Client: The target is SprT from Pseudomonas fluorescens: MPEQLNTRVEDCFQLAESFFKRPFKRPVVSLKLRGQKAGVAHLHENLLRFNPQLYRENTEHFLKQTVAHEVAHLIAHQLFGDRIQPHGEEWQLIMRGVYELPPDRCHTYEVKRRSVTRYIYKCPCADSDFPFSAQRHSLVRQGRRYLCRRCRNTLVFSGEMRVE

My starting binder is this nanobody: EVQLVESGGGLVQPGGSLRLSCAASGRTLSTYFNAWYRQAPGKGRELVAGIGPSGPPYYADSVKGRFTISRDNAKNTLYLQMNSLRPEDTAVYYCVASEDFVALYYGDPDHPSTYWGQGTLVTVSS

Here is the predicted structure of the unmutated complex.
């Protein structure tokens, strides 16, 4: 675990505690994140996941902005609960007021209020997962077919479900 | 425990300006989260602007760029400078102080750590 990353997470929590005059629970911090997402905040689990490759590639930006972005979601959740929109006025207030950062919305940041179940579909042409929502999975069970864009074969439920 | 008295309301034409004041006694405002709320006829209370013991002020989107909240700690007074006033800004404006940010943010009139002034009427009309 990079020492600077943990230090920045703690700094962000201390800034929030000073601003709001109350304690906040510290999260579990994980580097188990791959792909194009820089970070994911898991609100109910009080968990932050950061992408170690993106951290190494852009360490200064990550420490300055990415960590504060994800911590702000946890702070907003601990203050307001599930009633708020993830990038709504409450989150923006924390970014501007506590961290003095622009509240940039970027698809590389993700917030999960509650874990959702994904139904994993596969295609014989690739070793790739095709996660379906519960709604799409229900439509398949009712007879709907979804085709792989590469090989045009029907995507088939693998039997695996992932909680995200 | 803290007493809040608003002043500066009145009748103003659209495009005009007013400055509201909220004098506090009993306790020092700067130890509280402070806010201005407003209530238009037949409507619920709406957060207009807030300022805490530290950090920058914050505003409702409907007033951002037109209104400015400030606090003079030496005079123990909260201000709201209202510029470019519109008919929809017509409301009773309340000064509010709370020990709890979330209580202030939601504006619960019955929260034990939240104190409200009596309000001052602002009317924006031709």
């Amino acid at each position: 675990m990079p020492e600077q990353l943990n230090t920045r997470v703690e700094d962000c929590f201390q800034l929030a505690e000073s601003f709001f005059k109350r304690p906040f629970k510290r999260p579990v911090v994980s580097l188990k994140l791959r792909g194009q997402k820089a970070g994911v905040a898991h609100l109910h689990e009080n968990l932050l996941r950061f992408n170690p490759q993106l951290y190494r590639e852009n360490t200064e930006h990550f420490l300055k902005q990415t960590v504060a972005h994800e911590v702000a979601h946890l702070i907003a959740h601990q203050l307001f609960g599930d009633r708020i929109q993830p990038h709504g006025e409450e989150w923006q207030l924390i970014m501007r007021g506590v961290y003095e950062l622009p509240p940039d919305r970027c698809h590389t940041y993700e917030v999960k209020r509650r874990s959702v179940t994904r139904y994993i579909y596969k295609c014989p042409c690739a070793d790739s997962d095709f996660p379906f929502s519960a709604q799409r999975h229900s439509l398949v069970r009712q007879g709907r077919r979804y085709l792989c864009r590469r090989c045009r074969n029907t995507l088939v439920f693998s039997g695996e479900m992932r909680v995200e | 425990e803290v007493q809040l008295v608003e002043s500066g309301g009145g009748l103003v034409q659209p495009g005009g300006s007013l400055r509201l004041s909220c004098a506090a006694s009993g306790r020092t405002l700067s130890t509280y989260f402070n806010a201005w709320y407003r209530q238009a006829p037949g409507k619920g209370r709406e957060l207009v602007a807030g300022i805490g013991p530290s950090g920058p002020p914050y505003y409702a989107d409907s007033v951002k760029g037109r209104f400015t909240i400030s606090r003079d700690n030496a005079k123990n007074t909260l201000y709201l400078q209202m510029n470019s006033l519109r008919p929809e800004d017509t409301a009773v404006y309340y000064c509010v102080a709370s020990e709890d940010f979330v209580a202030l943010y939601y504006g619960d009139p019955d929260h034990p750590s939240t104190y409200w002034g009596q309000g001052t009427l602002v009317t924006v009309s031709s």

Where does it sit?

Consultant: On a mostly helical site, where the target's hydrophobic F19, F20, L79, F80 and L93 are joined by K21, E89, E90, R96 and G97. The binder's CDR1 meets F20 and K21, CDR2 reaches K21, L93 and G97, and CDR3 gathers around F80. Numbering is sequential along each chain, with no antibody scheme. Every structure and outcome here is computed, not measured.

Client: The first round swaps G52→L in CDR2. What happens?

Consultant: It comes out ahead in the prediction and becomes the template, the design that later swaps build on and are compared with. Glycine has no steady contact, whereas leucine rests against target F19 and L93, probably filling a hydrophobic gap. The pose shifts, and binder S54 gains a hydrogen bond to the backbone of target G97.

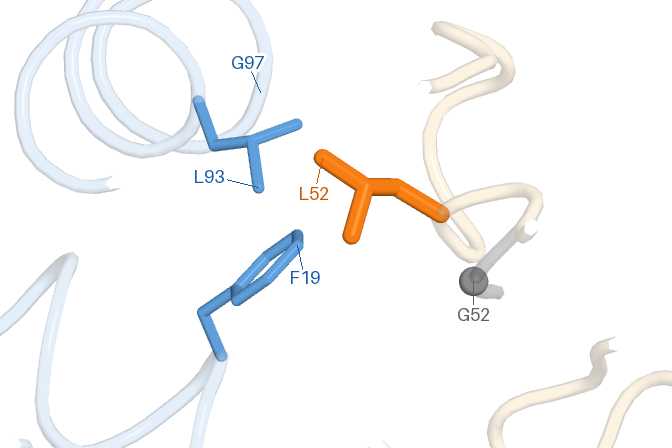
G52→L, with the old residue in gray, the new in orange, and target F19, L93 and G97 in blue. Here and below, any dashes link polar atoms that lie close in one sampled model; the description keeps to bonds found in a majority of the models.

Client: And E99→D + Y106→R in CDR3?

Consultant: The pair is slightly superior by the score and is kept. Position 99 has no steady contact either way. Tyrosine 106 lies against target F80 and R83, while arginine only grazes F80. Binder F101 picks up target L93, but neither swap can be credited alone.

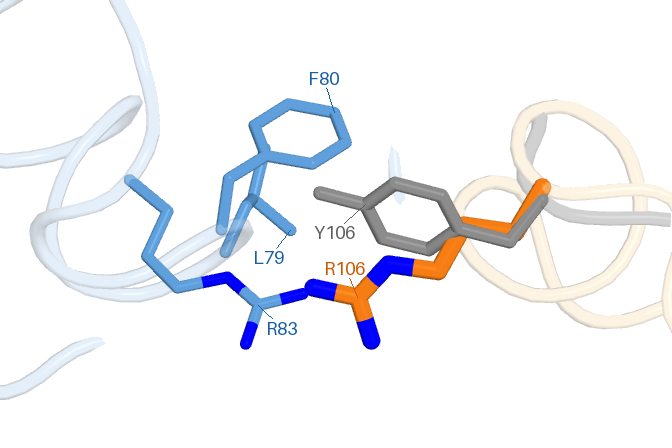
Y106→R beside target L79, F80 and R83.

Client: What about S54→I in CDR2?

Consultant: It is a far poorer predicted binder. Isoleucine touches target S18 in place of serine's hydrogen bond to G97, and binder L52 loses target L93. The small hydroxyl may anchor this loop.

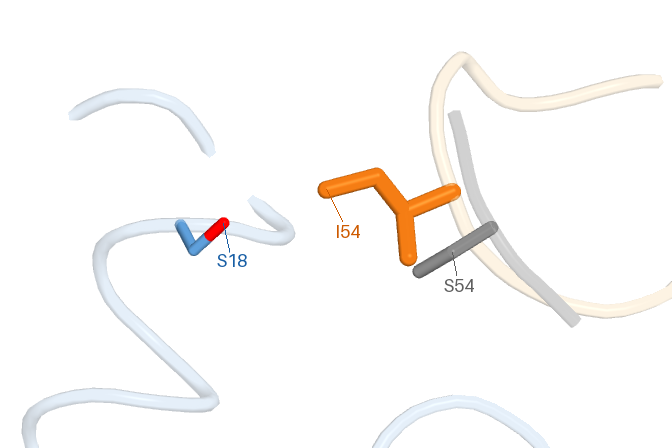
S54→I with target S18.

Client: T31→D in CDR1 + D108→S in CDR3?

Consultant: That comes out ahead, and both join the template. Position 31 keeps its backbone hydrogen bond to target K21, and 108 has no steady contact before or after. Binder D99 gains a salt bridge to K21, so the benefit may be indirect.

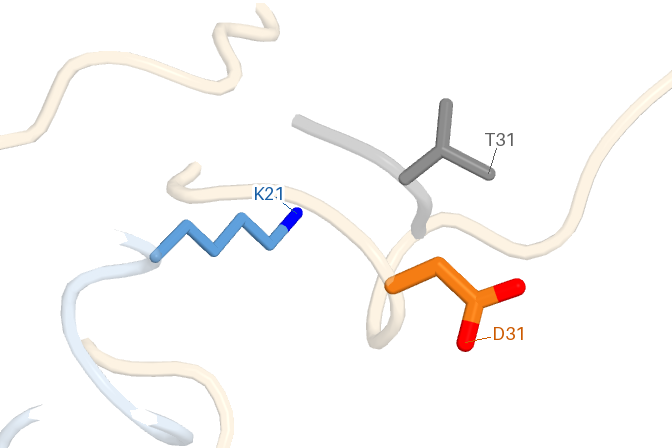
T31→D beside target K21.

Client: How does P53→W + Y58→I fare in CDR2?

Consultant: It falls far behind. Position 53 moves from target F19 to K21, and binder D31 loses its bond to K21. Isoleucine meets target L93, as tyrosine does. Bulky tryptophan may displace the loop, though either swap could be responsible.

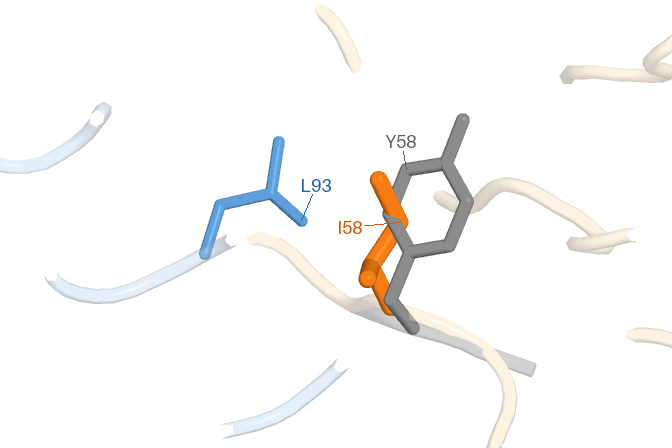
Y58→I with target L93.

Client: And Y58→F alone?

Consultant: Inferior by the score. The ring still touches target L93, but binder D99 loses its salt bridge and binder F33 loses target F19. The hydroxyl seems to matter, although its contacts don't show why.

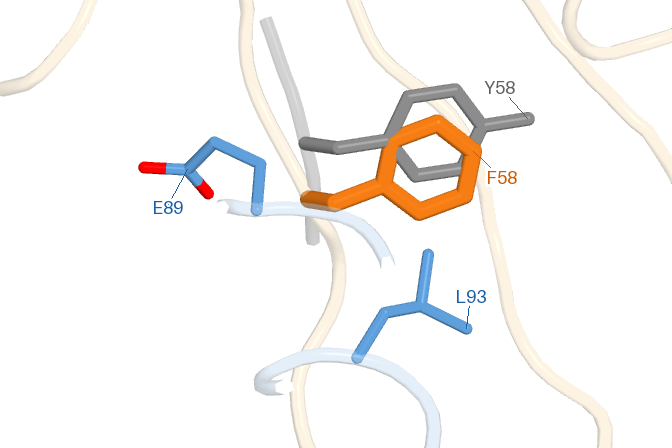
Y58→F near target E89 and L93.

Client: What does S54→K do?

Consultant: It lands far behind in the prediction. Lysine reaches target E100 but gives up the hydrogen bond to G97. Isoleucine loses that bond too, which suggests the position suits a small group able to bond to the target's backbone.

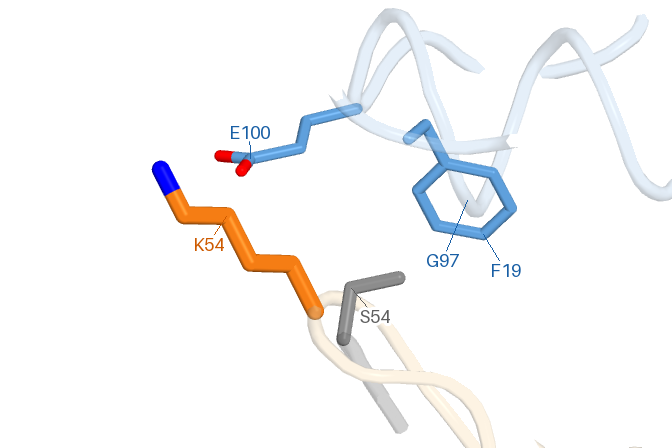
S54→K with target F19, G97 and E100.

Client: Y58→N + V102→F, spanning CDR2 and CDR3?

Consultant: Far inferior by the score, with no reliable placement from which to read new contacts. In the template, Y58 covers target L93 and V102 sits against target L79 and F80. Removing one ring or crowding in another could each spoil the fit.

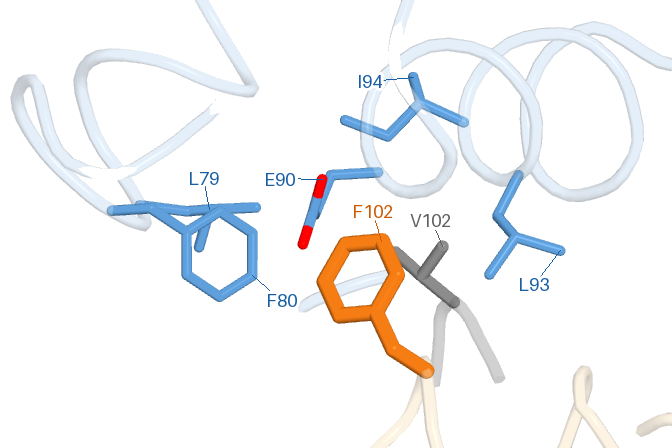
V102→F with target L79, F80, E90, L93 and I94.

Client: P56→Q + Y105→N, in the same two loops?

Consultant: That makes a much poorer predicted binder, in a different pose. Position 56 leaves target R96 and G97 for F80 and the backbone of R83. Position 105 leaves target F80, E90 and L93 for F19. Losing either proline's rigidity or tyrosine's broad surface might explain the rearrangement.

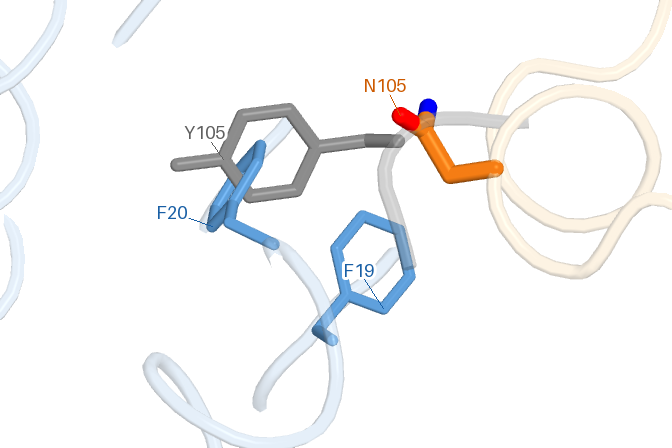
Y105→N with target F19 and F20.

Client: How about L52→F + R106→I?

Consultant: The pair comes out far behind. Phenylalanine keeps target F19 but loses L93. In the current template, R106 touches target F80 and hydrogen-bonds to its backbone, whereas isoleucine makes no lasting contact. Either loss could contribute.

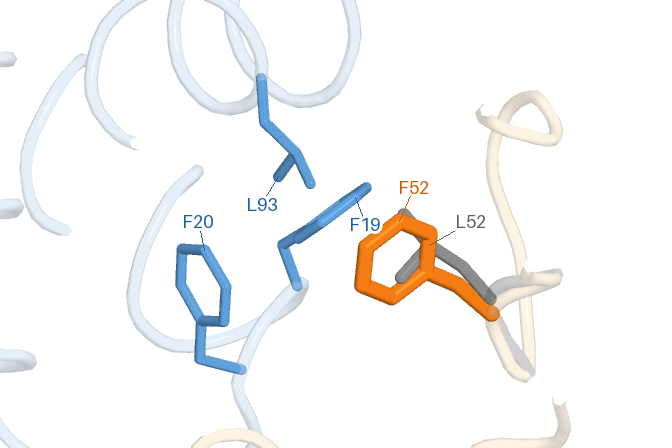
L52→F with target F19, F20 and L93.

Client: And L52→F + S108→D?

Consultant: By the score, it is far inferior. Phenylalanine touches target F19, L93 and G97, yet binder S54 loses its bond to G97. Position 108 still has no steady contact. The larger ring may disturb its neighbors, though the restored charge could also matter.

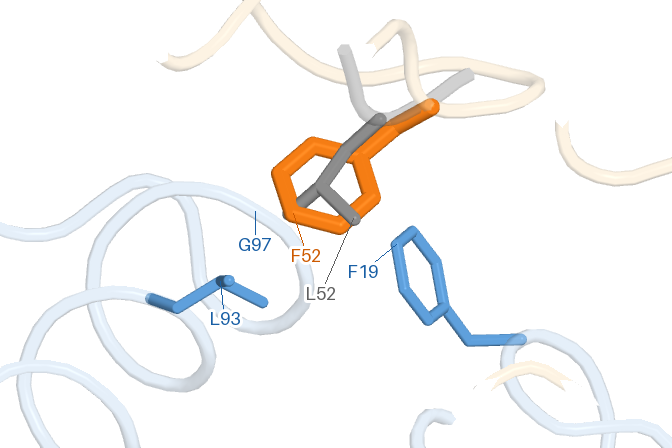
L52→F among target F19, L93 and G97.

Client: What does Y105→T do in CDR3?

Consultant: It comes out far behind, and the prediction settles on no dependable pose. Tyrosine spans target F80, E90 and L93 and hydrogen-bonds to E90. Threonine also has a hydroxyl, but is probably too short to do either job.

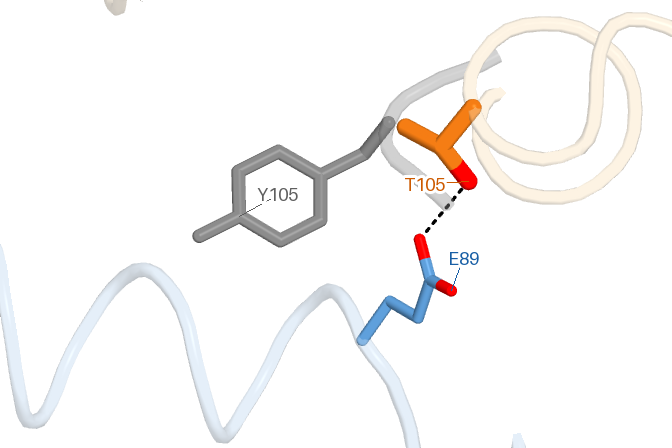
Y105→T with target E89.

Client: What of L52→F + D99→Q?

Consultant: A far poorer predicted binder. Phenylalanine retains leucine's partners, but neutral glutamine forfeits the salt bridge to target K21, and binder F33 loses target F19 and F20. All three designs with F52 trail badly, which suggests leucine fits better, though none isolates that swap.

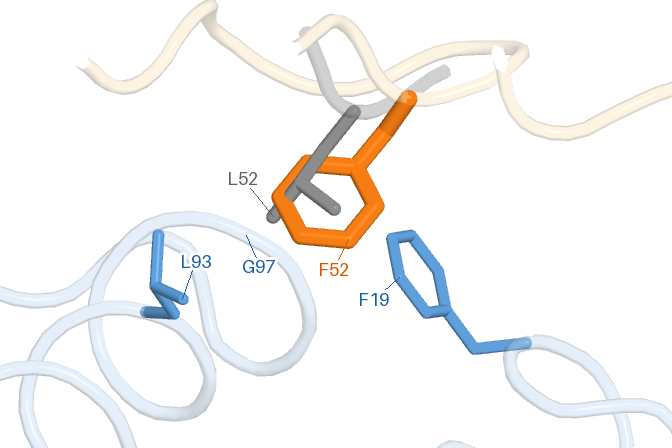
L52→F beside target F19, L93 and G97.

Client: And R106→H?

Consultant: It finishes about level, so the template keeps arginine. Histidine stays against target F80 without the backbone hydrogen bond, suggesting that this bond adds little.

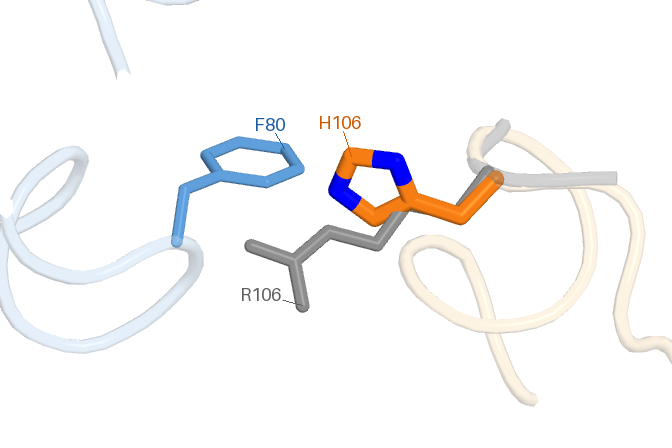
R106→H beside target F80.

Client: How does P57→T fare in CDR2?

Consultant: It is a better predicted binder and becomes the template. Both residues only brush target L93 and R96, so direct contacts don't explain the gain. Binder Y105 adds contact with target E89, perhaps through a small adjustment of the loops.

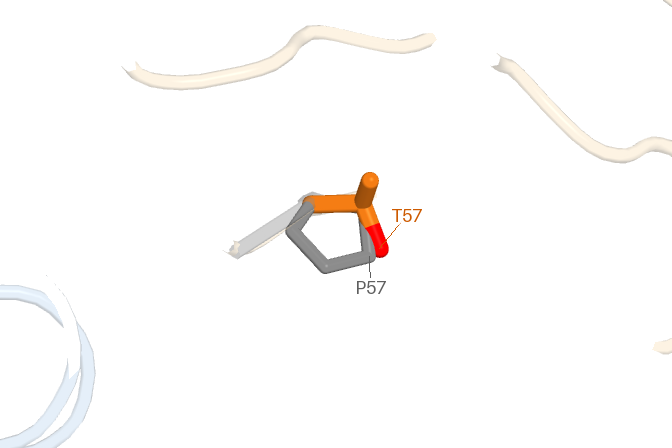
P57→T in close-up.

Client: And D31→T?

Consultant: Essentially a tie, so D31 stays. Either residue bonds to target K21 through its backbone. This hints that the earlier gain from T31→D + D108→S owes more to position 108, without establishing it.

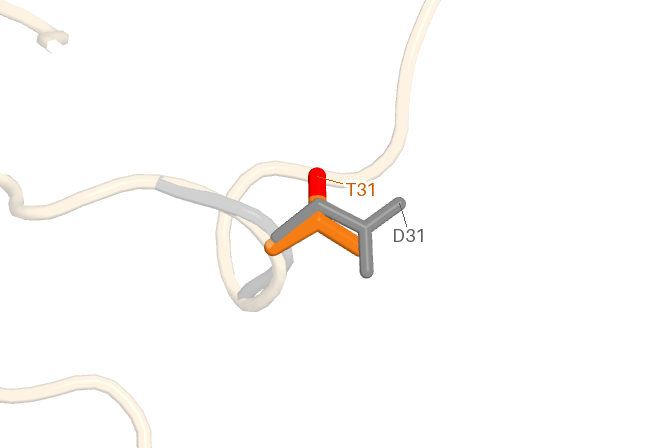
D31→T in close-up.

Client: Which design is best overall?

Consultant: The one carrying T31→D + G52→L + P57→T + E99→D + Y106→R + D108→S, far ahead of the start and with a confidently predicted interface: EVQLVESGGGLVQPGGSLRLSCAASGRTLSDYFNAWYRQAPGKGRELVAGILPSGPTYYADSVKGRFTISRDNAKNTLYLQMNSLRPEDTAVYYCVASDDFVALYRGSPDHPSTYWGQGTLVTVSS

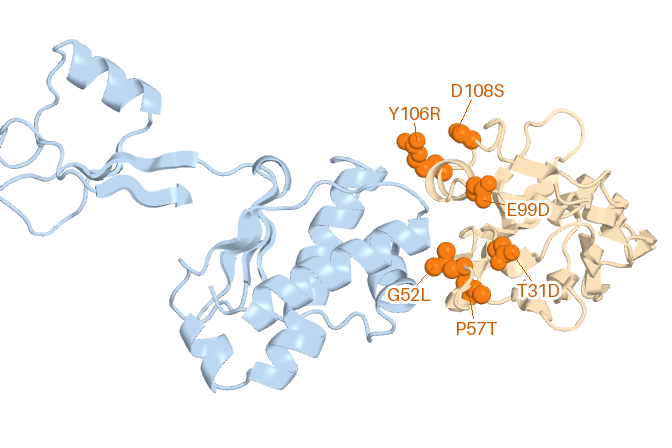
The final complex, with the target pale blue, the binder pale orange and the changed side chains as orange spheres.

Client: So what does this target want from a binder?

Consultant: The predictions favor hydrophobic cover with a few well-placed polar groups. In CDR2, that means leucine at 52 against target F19 and L93, small serine at 54 bonding to target G97, and tyrosine at 58 over L93. Binder F33, F101 and V102 together cover target F19, F20, L79 and F80. Tyrosine at 105 supplies both a broad ring and hydrogen bonds to target E89 and E90, while aspartate at 99 pairs with target K21.

Binder position 31 tolerates threonine and 106 tolerates histidine, while 57 prefers threonine to proline. The predictions disfavor larger side chains at 54, short ones at 105 and removing the hydroxyl at 58. On the weaker evidence of paired swaps, they also disfavor phenylalanine at 52 or 102 and replacing the prolines at 53 and 56.